# Substitutions at the interface of a nanobody with a DUF5615 protein

The surface covered by the nanobody combines helices and a loop on a bacterial DUF5615 domain-containing protein. It offers exposed backbone, hydrophobic and aromatic side chains, and charges of both signs.

The target sequence, which may be one domain of the protein: MNRILMDQGLPRGAVRNLSEEGWDVVHTGGIGLSRASDREIINYARQENRIIITLDADFHAILAVENAQTPSVVRIRQEGLKADKLADLIKKIWPRIQAQLETGALVTVTEQSIRVRNIPLMDPD

The starting nanobody: QWQLVESGGGLVQAGGSLRLSCTASGFTFSTLQMGWYRQTAGNEREWVALITIRGNTFYADSVKGRFTISRDNAKNTVYLQMNSLKPEDTAVYYCTAYDPKLSDDDNGYWGQGTPVTVSS

Here is the predicted structure of the unmutated complex.
């Protein structure tokens, strides 16, 4: 169901792990965006209807400044996750956040918590 | 065996236009995400533009509004129309192809490049 884009900072092995279980996931390096800026990646994800998974705070910041409605972004704030552990984490949290991701959300995941903010963050005029 | 062959490069004055072409063989072209990168001497390759299998187009900020990528699946060809060229557009331009279903490989396929020089 959900279409996912993992940015350059995440291990490529997680993409393979999730794809083997039927997830629709791509990595920036596998689609020619390994050197694209965060704004360019956001534009791609928006038009291709993909949820971004990243380690980087900059995606949330850009979407907040734009007061954007899409794309949804999941920021992982756990260090040192190898491909299999990252894929396991994503599979574990997804049922809890999937509905909000489908309607637009900025999600932050730490070892202790999942924080969800619906987007747009401010009502449009 | 696959092949990506660029053409259309050359010397042009600032403000001018060029159209680059890249013809693919040995692929199922309609399933490829096609793109262009460029490289100046001594620097890493820079993404320029990308066109998806659905025809959606994306551009680096430095070229947005001046460059247009398009594809003709009947001819197995991707194009880059470059307008309002500036000296900083001088580079070797590489055609690139990516199969999104091969998600564990980020290398993609690259042509040999076509040089573009924009004189002031």
């Amino acid at each position: 169901m959900n279409r996912i884009l993992m940015d350059q900072g995440l291990p490529r092995g997680a993409v393979r792990n999730l794809s083997e279980e039927g997830w629709d996931v791509v990595h920036t390096g596998g689609i020619g965006l390994s050197r694209a800026s965060d704004r360019e990646i956001i534009n791609y994800a928006r038009q291709e209807n993909r949820i971004i998974i990243t380690l980087d705070a900059d995606f949330h910041a850009i979407l907040a400044v734009e007061n954007a409605q899409t794309p949804s972004v999941v920021r992982i704030r756990q260090e040192g996750l190898k491909a299999d552990k990252l894929a396991d984490l994503i599979k574990k949290i997804w049922p809890r956040i999937q509905a909000q991701l489908e309607t637009g959300a900025l999600v932050t995941v730490t070892e202790q918590s999942i924080r969800v903010r619906n987007i747009p963050l401010m009502d449009p005029d | 065996q696959w092949q990506l062959v660029e053409s259309g490069g050359g010397l042009v004055q600032a403000g001018g236009s060029l159209r680059l072409s890249c013809t693919a063989s040995g692929f199922t072209f309609s399933t490829l995400q096609m793109g262009w990168y460029r490289q100046t001497a001594g620097n890493e390759r820079e993404w320029v533009a990308l066109i998806t299998i659905r025809g959606n187009t994306f551009y680096a900020d430095s070229v947005k509004g001046r460059f247009t990528i398009s594809r003709d699946n009947a001819k197995n060809t991707v194009y880059l129309q470059m307008n309002s060229l500036k000296p900083e557009d001088t580079a070797v331009y590489y055609c690139t192809a990516y199969d999104p279903k091969l998600s564990d490989d980020d290398n993609g396929y690259w042509g040999q490049g076509t040089p573009v020089t924009v004189s002031s």

Residues are numbered sequentially along each chain, without an antibody numbering scheme. All structures and changes in binding are computed, and none is measured. Each step makes substitutions in the binder and is compared with the running best, initially the starting nanobody.

## Step 1

The substitutions, both in CDR3, are D to Q at position 99 and D to L at position 104. D99 grazes target G30, while D104 forms a salt bridge with target R16. For this pair, the model expects binding to hold roughly level, and the starting design stays.

Q99 remains marginal. L104 lies against target V15 and R16, and its backbone hydrogen-bonds to target R12. These contacts may offset the lost charge pair.

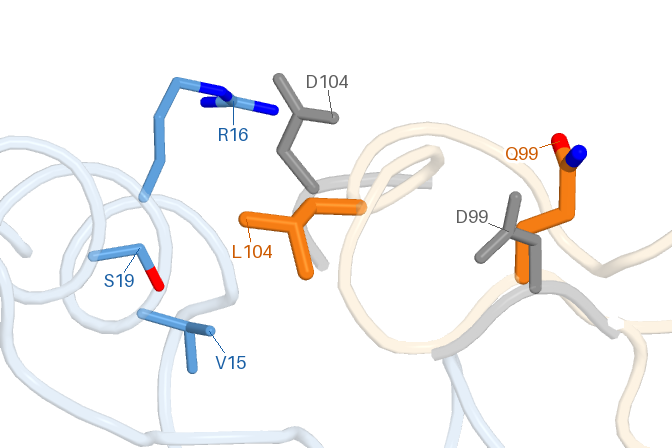
D to L at position 104 and D to Q at position 99, with old side chains gray, new ones orange, and target V15, R16 and S19 blue. These views use one predicted model apiece and draw its polar contacts as dashes; the text follows the consensus of the predictions, so the two can differ.

## Step 2

Y to W at position 59 in CDR2 accompanies S to A at position 103 in CDR3. Y59 scarcely reaches target E40, and S103 rests on target V15. Against the running best, the pair is predicted to make a better binder, and both substitutions are carried forward.

W59 stays peripheral, whereas A103 touches target R16 as well as V15. A methyl group plausibly suits the valine better than a hydroxyl does, although neither substitution is tested alone.

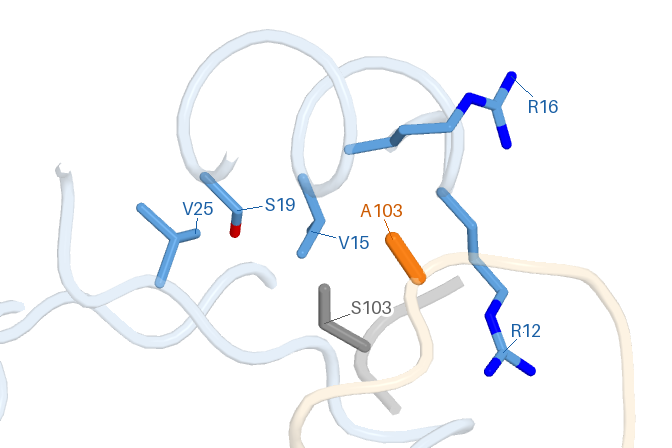
S to A at position 103, beside target R12, V15 and R16.

## Step 3

This step combines Q to Y at position 33, Y to M at position 98 and L to E at position 102. Q33, in CDR1, hydrogen-bonds to target Y44 and the backbone of target I31. In CDR3, Y98 covers target G30, I31 and G32, and L102 has no lasting contact. The predicted effect is much weaker binding, so the variant is dropped.

Y33 keeps the bond to target Y44 but loses the backbone bond, M98 leaves target G30, and E102 only brushes the surface. Either loss could contribute, since a rigid phenol cannot easily copy an amide's geometry and methionine lacks a ring's flat face.

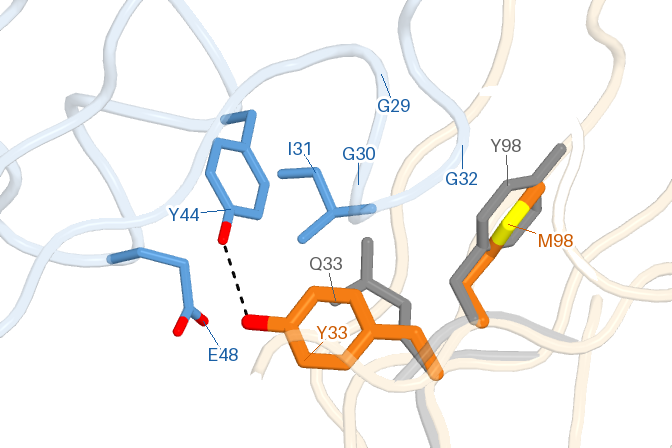
Y to M at position 98 and Q to Y at position 33, with target G30, I31, G32 and Y44.

## Step 4

The binder receives Q to W at position 33, F to Y at position 58 and D to L at position 106. Q33 links target I31 and Y44, F58 in CDR2 lies along target N43, Y44 and Q47, and D106 in CDR3 here just reaches target R12. In the prediction, these substitutions make it bind far worse, and none is kept.

No reliable bound structure emerges. Tryptophan may be too bulky for the glutamine's place, but no contacts are available to support this.

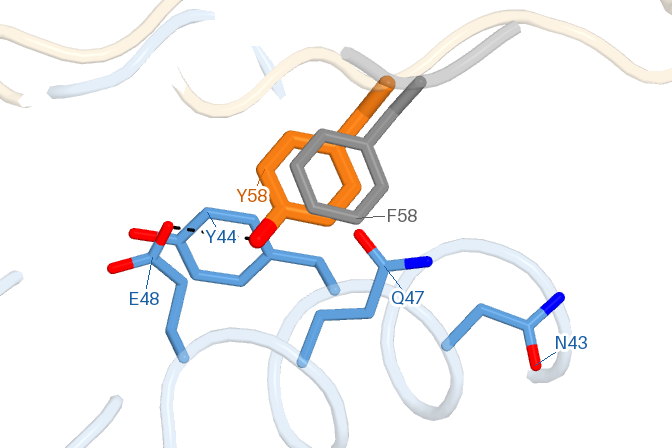
F to Y at position 58, near target N43, Y44, Q47 and E48.

## Step 5

The substitutions are N to A at position 56, Y to S at position 98 and D to Y at position 99. N56 in CDR2 hydrogen-bonds to target E48, Y98 covers target G30 through G32, and D99 grazes target G30. The model expects binding to fall sharply, and the running best stands.

The variant cannot be placed with confidence. Removing a hydrogen-bonding amide and a broad ring together may take away too much support.

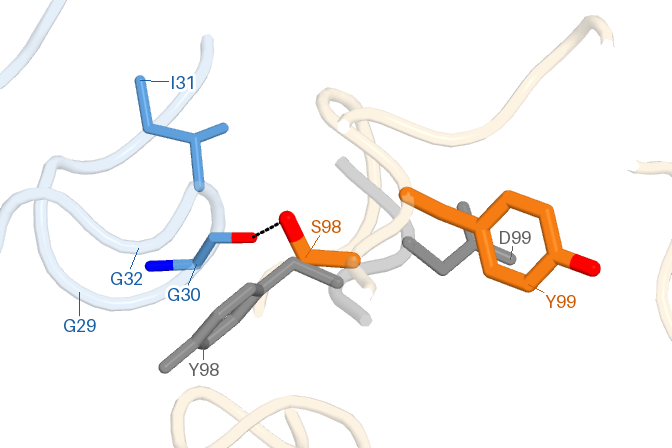
Y to S at position 98 and D to Y at position 99, with target G29 through G32.

## Step 6

L to Y at position 32 joins Y to F at position 98 and D to E at position 105. L32 in CDR1 has no stable partner, Y98 covers target G30 through G32, and the backbone of D105 in CDR3 hydrogen-bonds to target R12. The set is predicted to improve on the running best and is carried forward.

The contacts are unchanged and so do not explain the gain. F98 covers the same stretch, which suggests that the tyrosine hydroxyl is dispensable.

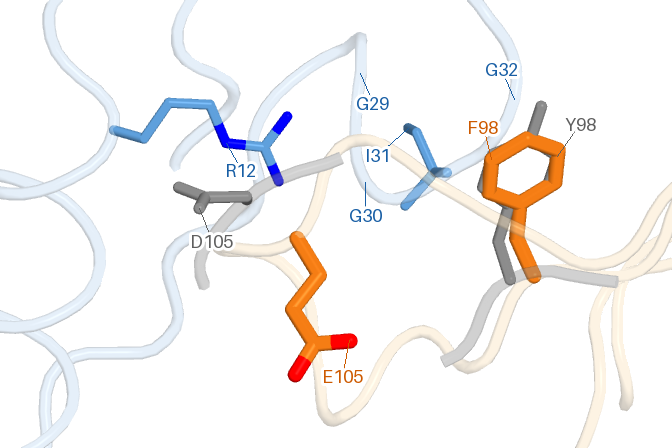
Y to F at position 98 and D to E at position 105, with target R12 and G29 through G32.

## Step 7

CDR2 takes R to T at position 54 and F to I at position 58. R54 forms a salt bridge with target E48 but sits near the like charge of target R3, and F58 spans target N43, Y44, Q47 and E48. The expected effect is that binding gets weaker, so neither substitution is retained.

T54 hydrogen-bonds to target E48, and binder T52 and N56 also gain hydrogen bonds, but I58 reaches only target Y44 and Q47. The new bonds apparently fail to repay the lost salt bridge and narrower coverage of the helix.

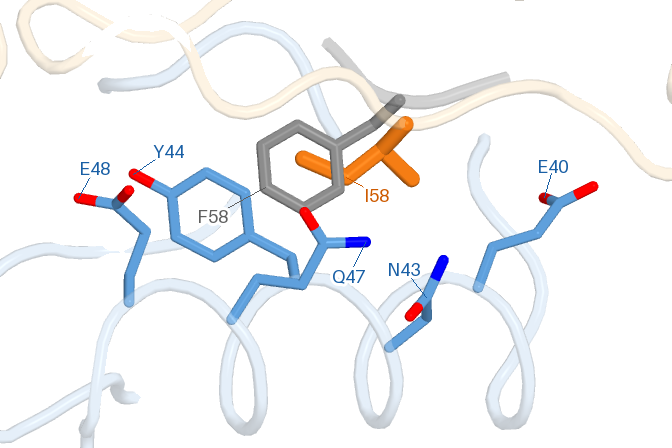
F to I at position 58, facing target N43, Y44, Q47 and E48.

## Step 8

Q to I at position 33 is paired with L to F at position 102. Q33 hydrogen-bonds to target I31 and Y44, while L102 makes no persistent contact. As modelled, the pair makes the nanobody bind far worse, and it is discarded.

The bound arrangement is uncertain. Isoleucine's side chain cannot form either hydrogen bond, which is a plausible cause, though F102 may share the responsibility.

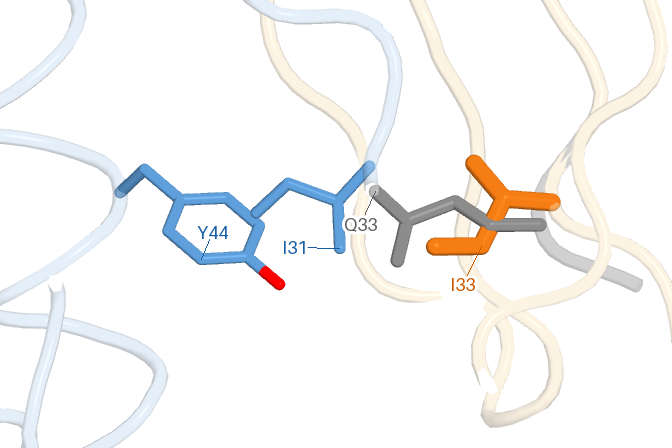
Q to I at position 33, beside target I31 and Y44.

## Step 9

CDR3 receives E to L at position 105 and D to F at position 106. Both old residues engage target R12, E105 through its backbone and D106 through a salt bridge. For these substitutions, the model expects binding to fall steeply, and the running best is unchanged.

L105 and F106 make only glancing contact with the target. Hydrophobic side chains probably leave the arginine without the counter-charge that holds this part of the loop close.

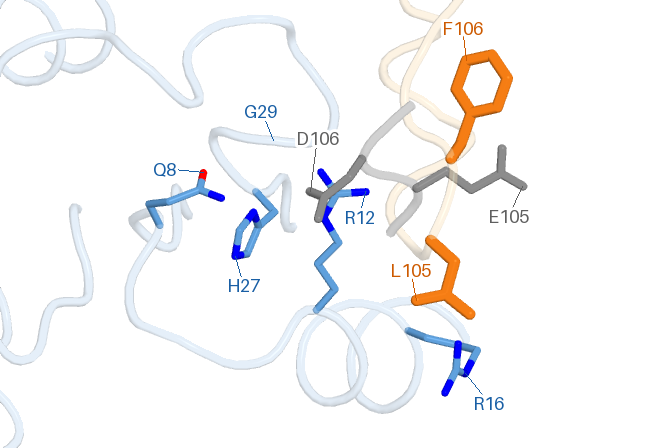
E to L at position 105 and D to F at position 106, near target R12, R16 and G29.

## Step 10

The substitutions, both in CDR2, are L to V at position 50 and T to S at position 52. L50 touches target L33 and Y44, and T52 skims target Y44 and E48. Against the running best, the pair is predicted to give a better binder, and it is carried forward.

V50 touches only target L33, while S52 hydrogen-bonds to target E48. Binder N56 gains a bond to the backbone of target Q47, and binder E105 trades its backbone bond to target R12 for a salt bridge. The smaller side chains may let the binder settle into better polar contacts, even as its Y37 loses touch with target R35.

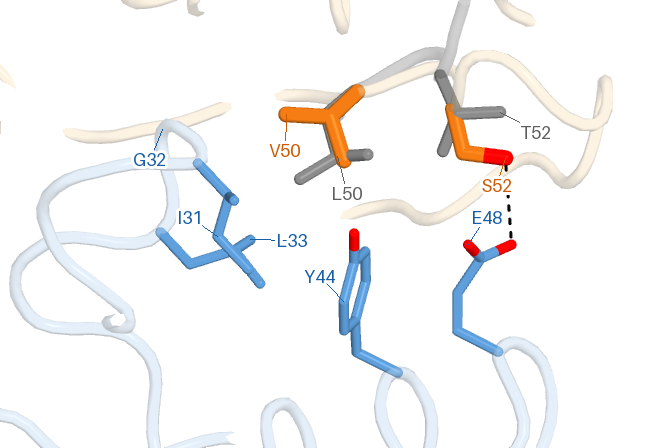
L to V at position 50 and T to S at position 52, with target L33, Y44 and E48.

## Step 11

This step combines Q to W at position 33, D to Y at position 99 and A to S at position 103. Q33 bonds to target I31 and Y44, D99 grazes target G30, and A103 rests on target V15. The computed effect is far weaker binding, and the set is rejected.

The model finds no dependable placement. Step 4 also contains W33 and ends the same way, which casts suspicion on tryptophan without isolating it.

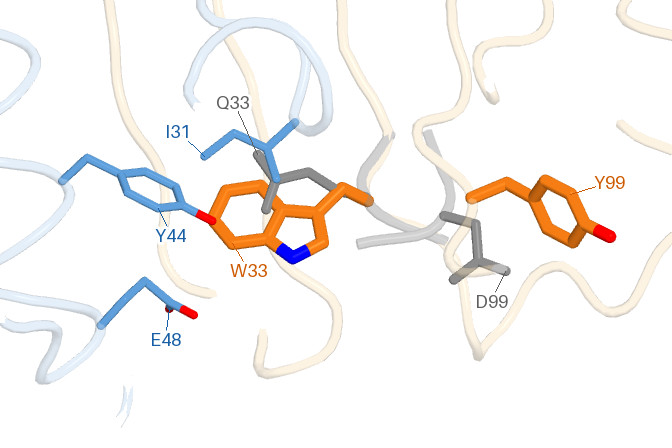
Q to W at position 33 and D to Y at position 99, overlaid on the earlier design's pose with target I31, Y44 and E48.

## Step 12

The binder takes Q to V at position 33, W to Y at position 59 and F to R at position 98. Q33 bridges target I31 and Y44, W59 skims target E40, and F98 covers target G30 through G32. By computation, the changes make it bind much worse, and none is adopted.

Y59 stays marginal and R98 covers the same stretch, but V33 merely touches target I31, without hydrogen bonds. Binder V50 also loses target L33. The missing bonds are a likely cause, although placing a charge on the uncharged stretch may also be costly.

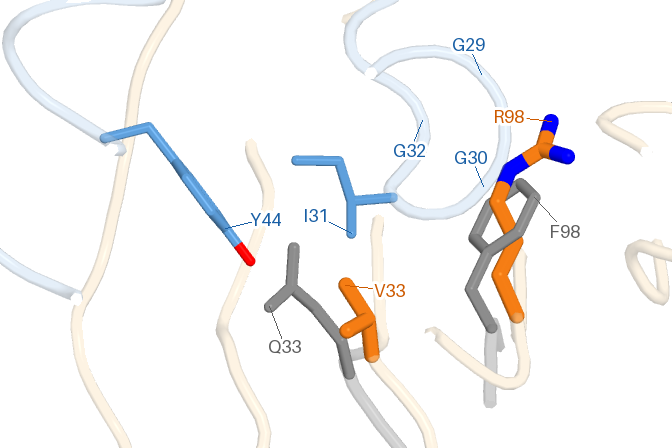
F to R at position 98 and Q to V at position 33, with target G30, I31, G32 and Y44.

## Step 13

Q to T at position 33 comes with two reversions, V to L at position 50 and E to D at position 105. Q33 bonds to target I31 and Y44, and V50 touches target L33. E105 pairs with target R12, lies against target G29 and hydrogen-bonds to target S34. The model expects binding to fall greatly, so the running best remains.

No trustworthy complex results. Threonine and aspartate may be too short to reach the partners of the side chains they replace.

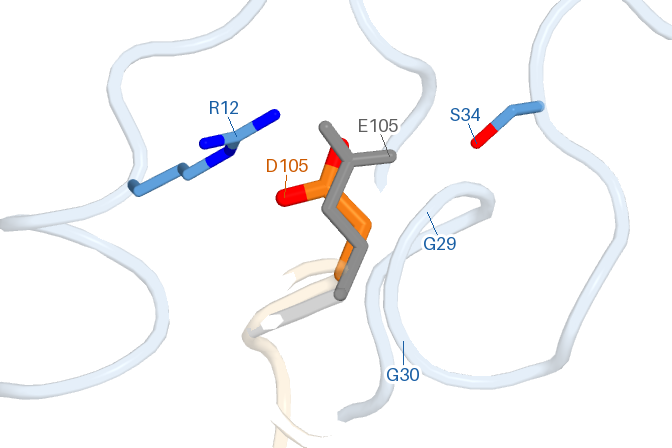
E to D at position 105, overlaid on the earlier design's pose with target R12, G29 and S34.

## Step 14

The substitutions are F to L at position 98 and E to F at position 105. F98 covers target G30 through G32, and E105 engages target R12, G29 and S34. Against the running best, the pair is predicted to leave a much poorer binder and is set aside.

L98 retains only target I31. F105 lies on target G29 and G32, with neither salt bridge nor hydrogen bond. Reduced coverage of the glycines and the loss of polar anchoring could each contribute.

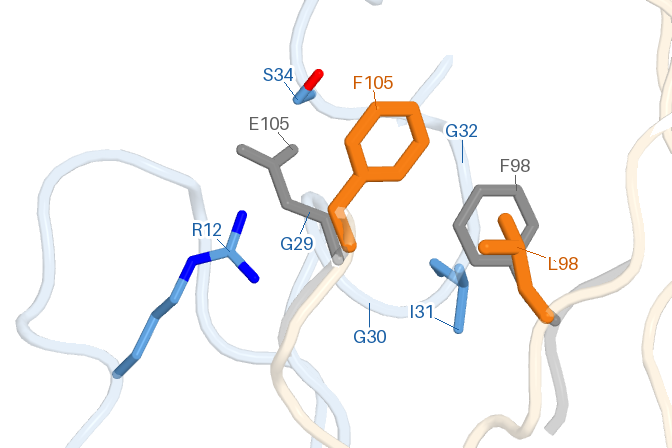
E to F at position 105 and F to L at position 98, with target R12, G29 through G32 and S34.

## Step 15

T to S at position 31 joins Q to V at position 33 and V to L at position 50. T31 in CDR1 has no regular partner, Q33 bonds to target I31 and Y44, and V50 touches target L33. The predicted effect is that binding gets much weaker, and the variant is not kept.

S31 stays out of contact, L50 regains target Y44, and V33 again touches only target I31. Binder Y37 loses its packing against target G32. As in step 12, the absent glutamine bonds offer a reasonable explanation, perhaps compounded here by the reversion at position 50.

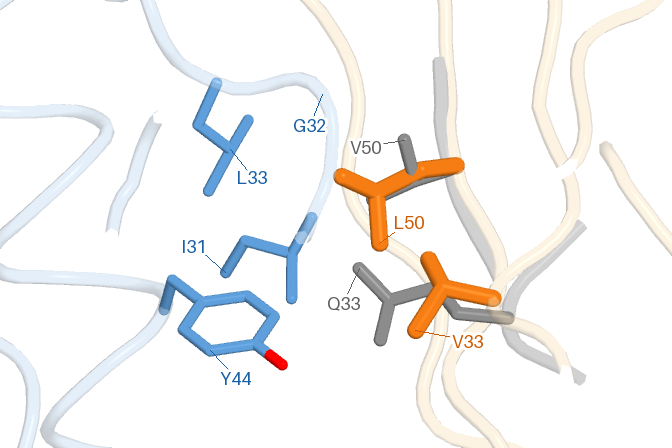
V to L at position 50 and Q to V at position 33, near target I31, G32, L33 and Y44.

## Step 16

The binder receives N to S at position 56 and A to S at position 103. N56 hydrogen-bonds to target E48 and the backbone of target Q47, while A103 rests on target V15. In the prediction, the pair makes it bind far worse, and both are dropped.

S56 keeps only the bond to target E48. S103 still touches target V15, and its backbone gains a bond to target R12. The lost bond at position 56 and the added polarity at 103 may matter, but such modest changes do not fully explain so large a decline.

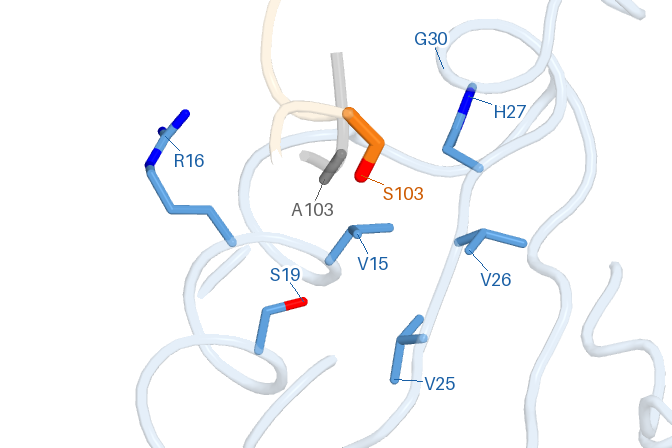
A to S at position 103, beside target V15, R16 and V25.

## Step 17

This step combines F to M at position 58, F to Y at position 98 and D to P at position 99. F58 lies along target Y44, Q47 and E48, F98 covers target G30 through G32, and D99 grazes target G30. The model expects binding to fall sharply, and the running best stands.

The variant has no reliable placement. Tyrosine at position 98 is accommodated in earlier designs, so losing the ring at 58 or constraining CDR3 with proline seems the likelier cause.

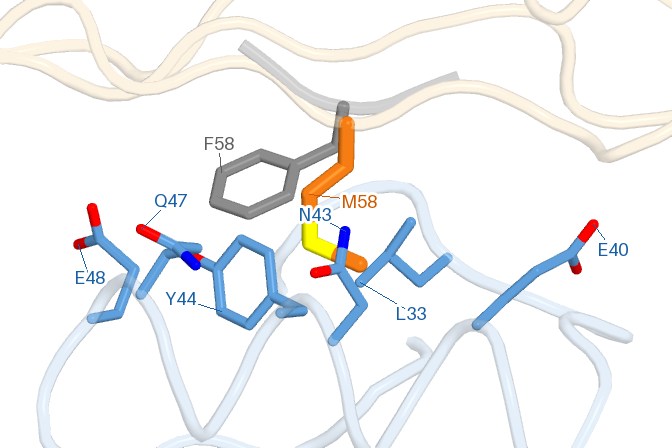
F to M at position 58, overlaid on the earlier design's pose with target Y44, Q47 and E48.

## The resulting design

The best design overall arises in step 10 and also carries the substitutions of steps 2 and 6. It differs from the start in having Y32, V50, S52, W59, F98, A103 and E105. It is predicted to bind far better than the starting nanobody, and its interface is modelled with confidence.

Its sequence: QWQLVESGGGLVQAGGSLRLSCTASGFTFSTYQMGWYRQTAGNEREWVAVISIRGNTFWADSVKGRFTISRDNAKNTVYLQMNSLKPEDTAVYYCTAFDPKLADEDNGYWGQGTPVTVSS

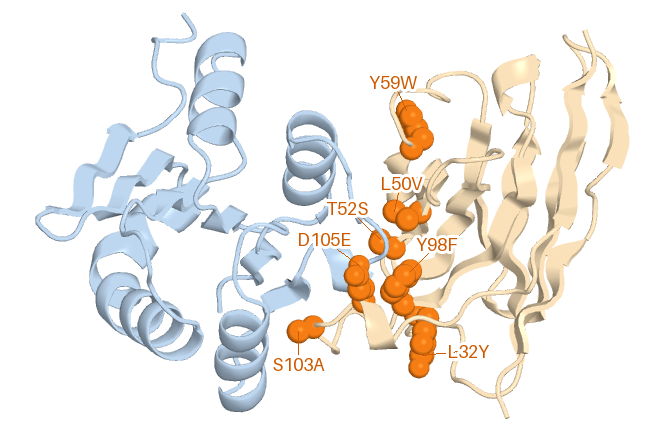
The whole final complex, with the target pale blue, the binder pale orange and the side chains that differ from the start as orange spheres.

## What this target wants from a binder

Because substitutions always come in groups, preferences at single positions are inferences. At the centre, the predictions favor glutamine at binder position 33, bonding to target Y44 and the I31 backbone, and a flat aromatic ring at 98 over target G30 through G32.

Along the helix bearing target Y44, Q47 and E48, they favor phenylalanine at binder position 58, asparagine at 56, and the compact pair of valine at 50 and serine at 52. In CDR3, they favor glutamate at 105 facing target R12 and alanine at 103 against target V15, while position 104 appears to accept either aspartate or leucine. The binder's framework residues Y37, E44, W47 and D61 contact the target between G32 and E40, but no alternatives are tested.

The predictions argue against replacing binder Q33, since every variant that does so fares far worse, whether the replacement is aromatic, aliphatic or small and polar. They also disfavor removing the rings at 58 and 98, shortening the side chain at 56, and putting hydrophobic residues in place of the acidic ones that face target R12.